Client: My target is a MarR family DNA-binding transcriptional regulator from Microbacteriaceae, or possibly one domain of it.

The target sequence is MTNENPTPELQTLLSDLVSVTHRLTRIAAQATGEQTSPATWRTLSVLSSFGPMRLGELAKQSRVSQPTMTKIVANLNEVEWIRRIADVDDARAWQIALAPKGIRALADWREKLGAALAPLFDDLDREEIEVISRAVDLLHECTDVRAADVVKAA

My starting minibinder, 69 residues long, is SEDEKEELLKIFFIKFQALEKEFEKEYEKILKSSSSKDLEKKIEVLEKKYDEKMDALYRELQKSLKELQ

The predicted pose of the binder on its target:
Amino acid sequence: MTNENPTPELQTLLSDLVSVTHRLTRIAAQATGEQTSPATWRTLSVLSSFGPMRLGELAKQSRVSQPTMTKIVANLNEVEWIRRIADVDDARAWQIALAPKGIRALADWREKLGAALAPLFDDLDREEIEVISRAVDLLHECTDVRAADVVKAA
Amino acid sequence: SEDEKEELLKIFFIKFQALEKEFEKEYEKILKSSSSKDLEKKIEVLEKKYDEKMDALYRELQKSLKELQ
């Protein structure tokens, strides 16, 4: 496949995609009555996607302030959804990692999101659902390698 | 060296993510096959099993990094 500059049409599509995904997340959160904050779920998702990291980097990747991340981490540690491990470069520092209870919580929440969103798609036929499925597959492929590269470069 | 350390961290991240995926698959199997009473106990056993696997993986990384020093 030849790599060409993205067209204005592609840039507009990707901008719209981001907007739609934010809207889907908001709809699901409202439908489930979820009490755990979006920032908390985003934090768990970052740890799932990129592995253990220091609190400062976790705050950066999760797009919250360090004081906010300190509170999130304290709460997650209390419920055993994360664990602290000694930093590989400095034993006096901590890395934050997912614990099995946190992996479970994230999986349960993702299932609830899917169930809450499903009614919005009741009118779609099989072919239309397949289009969405193929789009999701492509997004996974495009973001897995490049997201890892962005995190490593940071 | 810094390159050797970075390679060990990459291997660790791959293994850690593999353990996450294994846990998720086993959790889904428990949800599909169990009553609510058996479910809670099976989940606790699974959580302990993977907590120990993750501990072992972390200890392996720490040992490998100390051997570079």

Where is the site?

Consultant: It spans the target's helical residues L47 to F50 and P100 to E111, nearby strand residues such as R83 and I85, and loops carrying P52 and V88. Two binder helices face it. All structures and binding effects here are computed, not measured.

Client: Can F to H at position 23 be regarded as beneficial for engaging the target?

Consultant: No, it is predicted to be highly detrimental. F23, in the binder's first helix, rests against the target's P100, I103 and R104. The mutant has no reliable pose, which suggests this patch needs a more hydrophobic ring than histidine's.

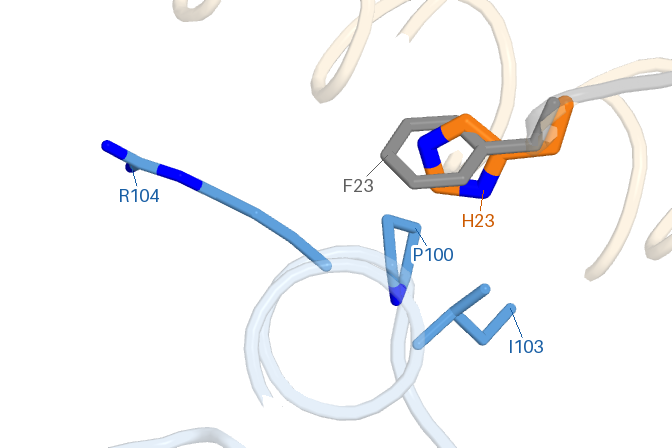
F to H at position 23, overlaid on the earlier pose, with the old side chain gray, the new one orange, and target residues P100, I103 and R104 blue. The close-ups each come from a single predicted structure, whose polar contacts are dashed; only those that persist from model to model count as bonds in the text.

Client: How does E to L at position 28 alter the interaction?

Consultant: The predicted interaction is enhanced. Neither side chain at this first-helix position holds a steady target contact, although the binder's E47 gains a salt bridge to the target's K101. The benefit may be indirect, perhaps through leucine's preference for helices. This mutant becomes the working design.

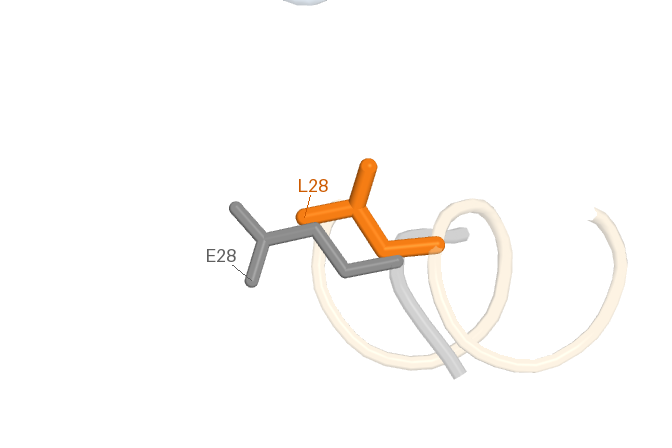
E to L at position 28, with no target residue near enough to draw.

Client: Is the mutant with Y to K at position 50 a stronger binder?

Consultant: No, it is expected to be far weaker. Y50, in the second helix, only grazes the target's P100, yet lysine leaves no dependable pose. The ring may support the interface more than that light contact implies.

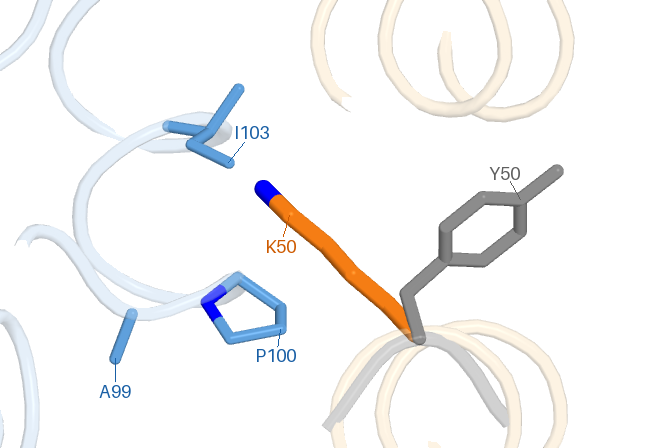
Y to K at position 50, overlaid on the earlier pose near the target's A99, P100 and I103.

Client: Does F to M at position 12 improve binding?

Consultant: No, it makes predicted binding worse. The first helix's F12 lies against the target's P52, and methionine keeps no steady contact. A flat ring probably suits proline better than a flexible chain does.

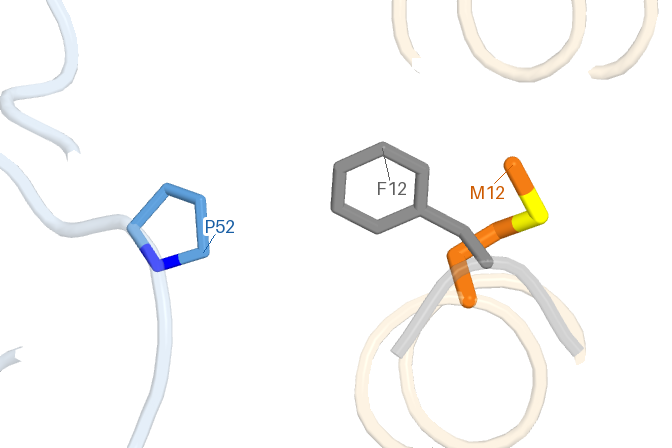
F to M at position 12, beside the target's P52.

Client: Is F to Q at position 13 beneficial?

Consultant: No, it is inconsequential in the prediction. F13, on the first helix, packs against the target's F50 and G51, whereas glutamine hydrogen-bonds to the backbone of P52. The binder's L9 also loses contact with the target's V88. The new bond may offset the lost packing, and the working design keeps F13.

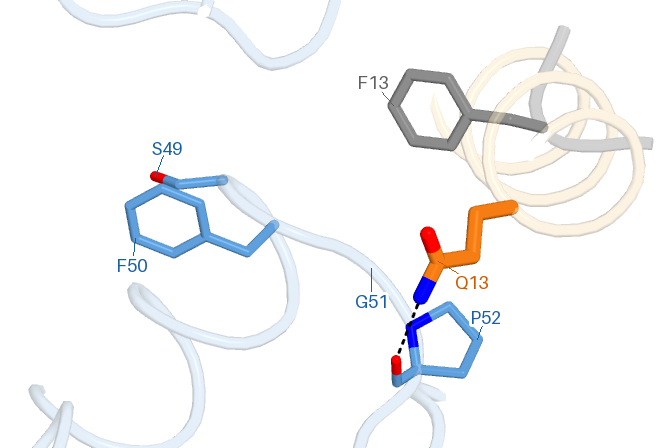
F to Q at position 13, with target residues S49 to P52.

Client: What does Q to E at position 17 do to the interaction?

Consultant: The modelled interaction is diminished. Q17, in the first helix, brushes the target's S48 and S49. Glutamate makes no lasting contact, and the binder's E47 loses its bridge to K101. A charge unable to donate hydrogen bonds may fit poorly beside these serines.

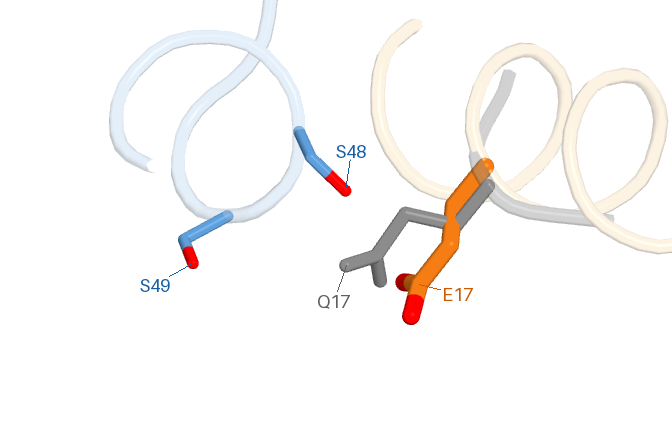
Q to E at position 17, near the target's S48 and S49.

Client: Does F to H at position 13 give a stronger binder?

Consultant: No, it is predicted to bind about as well. Packing shifts from the target's F50 and G51 to P52. As with glutamine, this position seems to find an alternative contact. F13 stays.

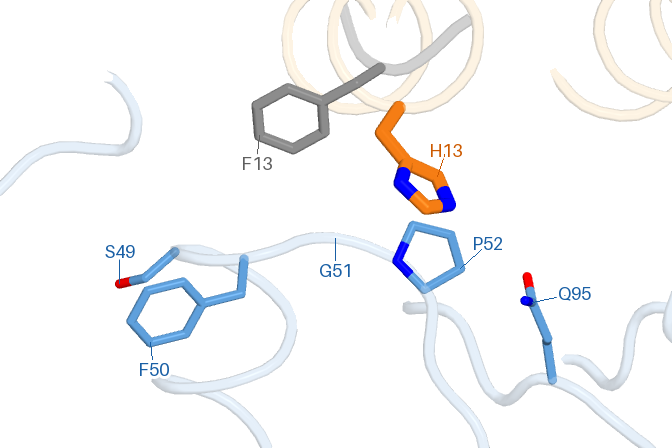
F to H at position 13, with the target's S49 to P52 and Q95.

Client: Does L to V at position 61 improve binding?

Consultant: No, the computed effect is roughly neutral. Both side chains reach from the second helix to the target's V88, so a smaller branched hydrophobe appears sufficient. L61 is retained.

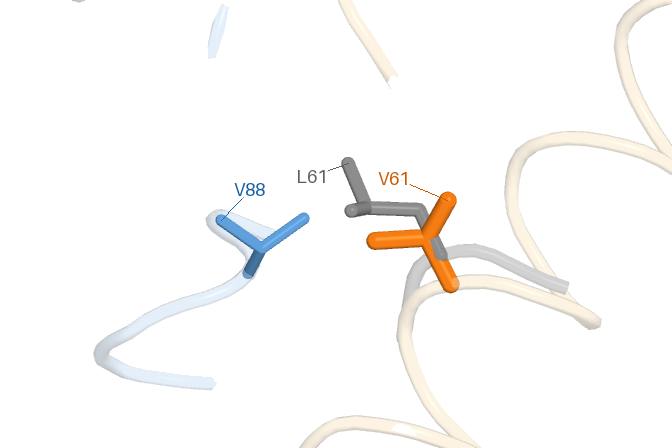
L to V at position 61, beside the target's V88.

Client: Would D to Y at position 55 benefit target engagement?

Consultant: No, it is predicted to be inconsequential. D55, on the second helix, forms a salt bridge with the target's R83, while tyrosine packs against that arginine. Aromatic contact plausibly compensates for the charge pair. The working design keeps D55.

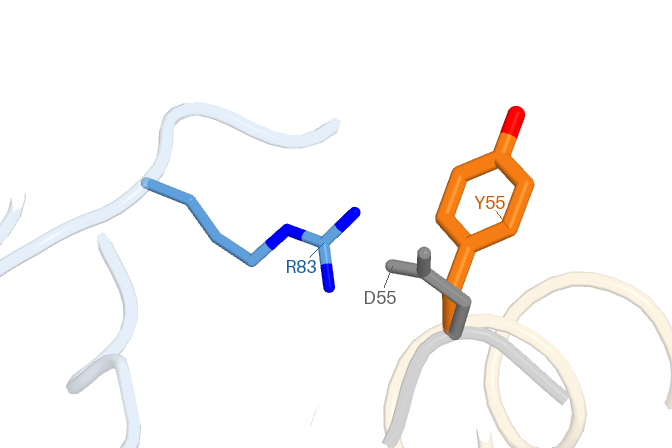
D to Y at position 55, beside the target's R83.

Client: How does L to M at position 61 affect the interaction?

Consultant: The predicted interaction is greatly diminished. Methionine gives up leucine's contact with the target's V88 and only skims Q95. The binder's L9 also leaves V88, and its E47 loses the K101 bridge. Since valine is tolerated, a compact, branched shape seems to matter beyond hydrophobicity alone.

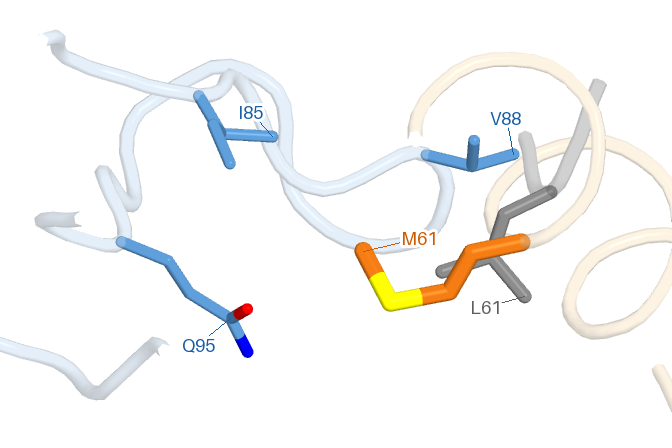
L to M at position 61, with the target's I85, V88 and Q95.

Client: Is the mutant with F to R at position 23 stronger?

Consultant: No, it is modelled as far weaker. The packing against the target's P100, I103 and R104 gives way to an uncertain pose. Arginine might be repelled by R104, but histidine fares badly too, so losing the hydrophobic ring is the likelier shared cause.

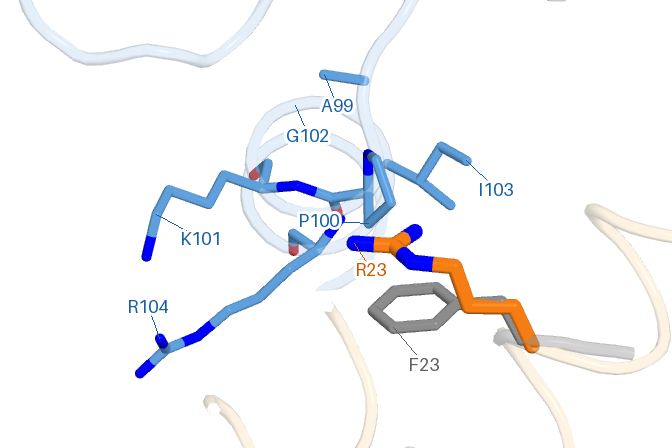
F to R at position 23, overlaid on the earlier pose near target residues A99 to R104.

Client: Does E to Q at position 20 improve binding?

Consultant: Yes, according to the prediction. In the working design, the first helix's E20 hydrogen-bonds to the target's S48 and packs against I103. Glutamine instead bonds to the S48 backbone, plausibly because its amide can donate to a carbonyl. The binder's F16 gains contact with G51 and its Y50 with I103, while its L9 and M54 lose V88 and P100, respectively. This is the new working design.

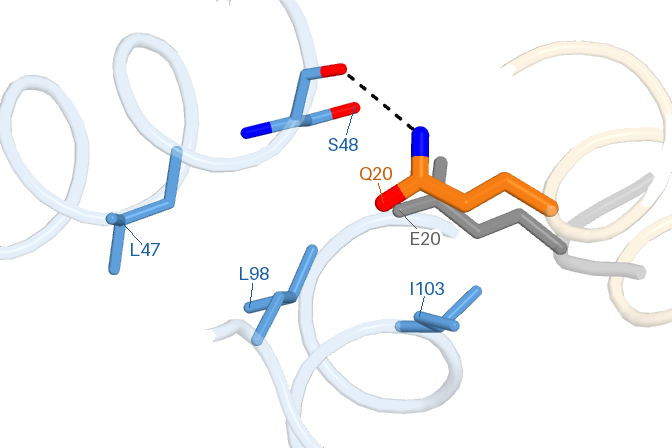
E to Q at position 20, with the target's L47, S48, L98 and I103.

Client: Can Y to D at position 50 be considered beneficial?

Consultant: No, it is expected to be severely detrimental. Y50 now covers the target's P100 and I103, and with aspartate no pose can be trusted. Either charge is costly here, probably because this nonpolar patch favors the ring.

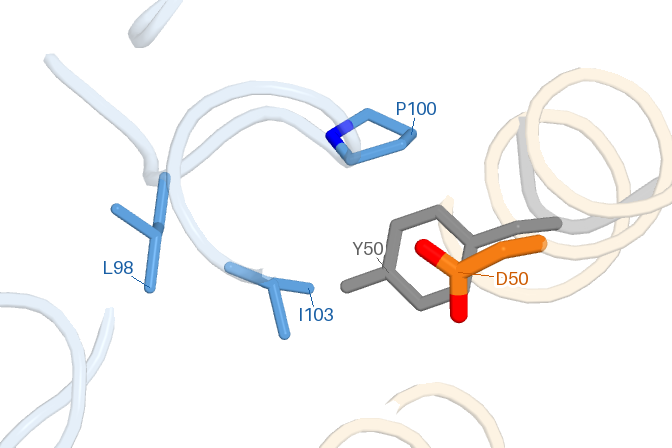
Y to D at position 50, overlaid on the earlier pose near the target's L98, P100 and I103.

Client: How does E to D at position 47 change the interaction?

Consultant: The computed interaction is enhanced. E47, on the second helix, touches the target's P100 and bridges to K101 and R104. Aspartate keeps P100 and R104 but drops K101. The shorter acid may hold R104 with less flexibility, though the contacts alone don't explain the gain. D47 joins the working design.

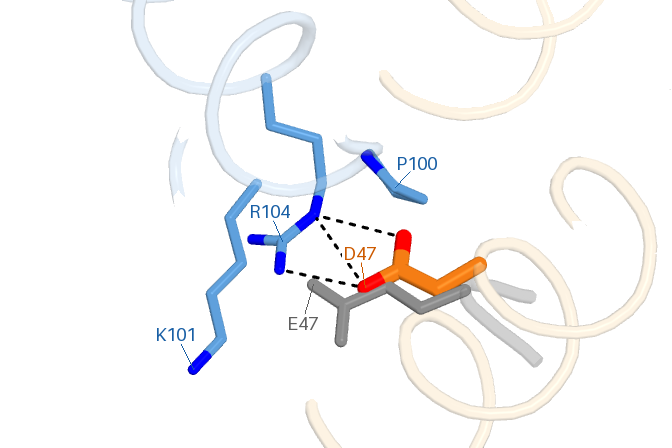
E to D at position 47, with the target's P100, K101 and R104.

Client: Does D to A at position 3 make a stronger binder?

Consultant: No, predicted binding is about the same. Neither residue, at the start of the first helix, steadily touches the target, so there is presumably little to gain or lose. D3 remains.

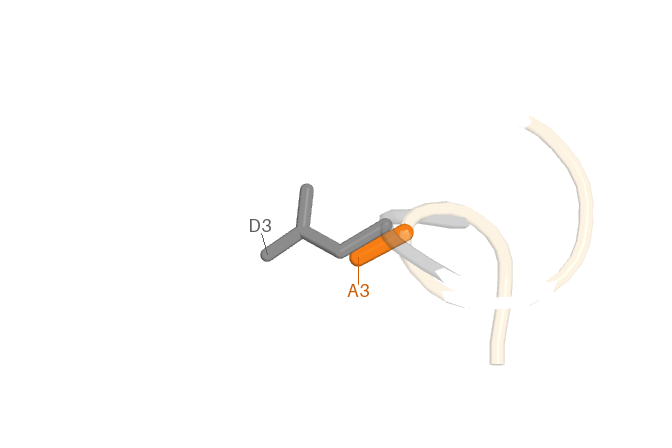
D to A at position 3, with no target residue near enough to draw.

Client: Does E to N at position 24 improve binding?

Consultant: No, it makes modelled binding much worse. The first helix's E24 packs against the target's A107 and forms a salt bridge with R110. Asparagine, shorter and neutral, loses the bridge and merely grazes I103 and A107. Both reach and charge probably matter.

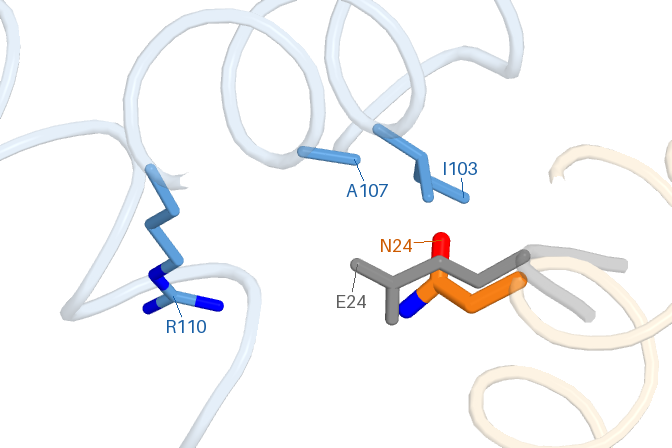
E to N at position 24, with the target's I103, A107 and R110.

Client: Is K to L at position 5 beneficial for engagement?

Consultant: No, it is predicted to be detrimental. K5, early in the first helix, forms a salt bridge with the target's D89. Leucine has no stable contact, and losing that charge pair is the likely cost.

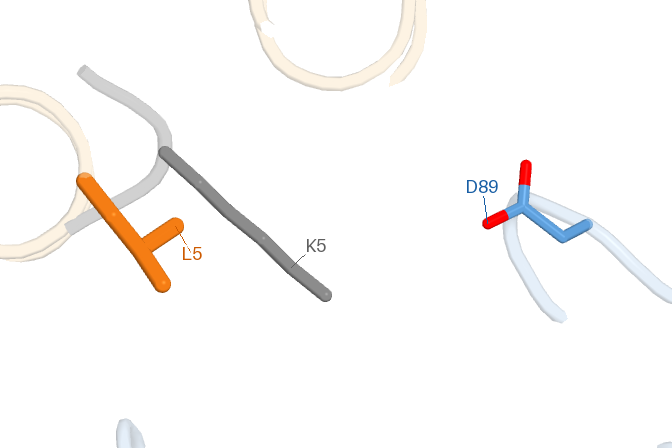
K to L at position 5, beside the target's D89.

Client: Which design is best overall?

Consultant: The working design with three substitutions: E to L at position 28, E to Q at position 20, and E to D at position 47. It is predicted to bind far better than the start, with a confidently modelled interface in which L28 now touches the target's E111.

Its sequence is SEDEKEELLKIFFIKFQALQKEFEKEYLKILKSSSSKDLEKKIEVLDKKYDEKMDALYRELQKSLKELQ

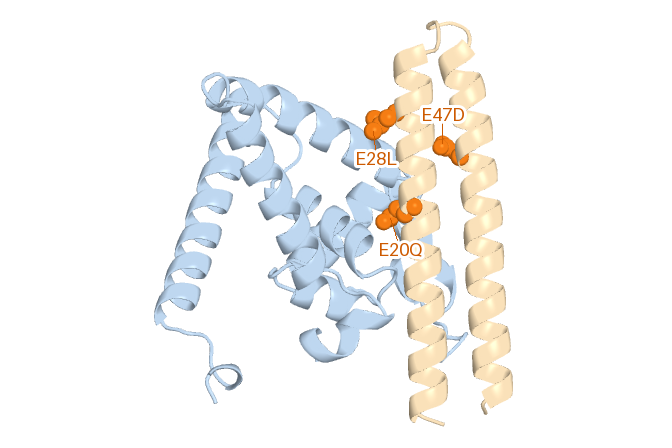
The final complex, with the target pale blue, the binder pale orange, and side chains that differ from the start as orange spheres.

Client: What does this target want from a binder?

Consultant: The predictions favor aromatic residues at binder positions 23 and 50 over the target's P100 and I103, phenylalanine at 12, and a branched hydrophobe at 61 against V88. Near the target's S48 and S49, they prefer glutamine to glutamate at 17 and 20. They also favor leucine over glutamate at 28, and complementary charges: K5 with the target's D89, E24 with R110, and D47 with R104.

The binder's Y27 and Y58 add packing and hydrogen bonds around the target's D108 and A86, respectively, and its D51 pairs with R83, but no mutant tests these. Positions 3, 13 and 55 tolerate the substitutions tried. The predictions argue most strongly against histidine or arginine at 23, charged residues at 50, asparagine at 24 and methionine at 61.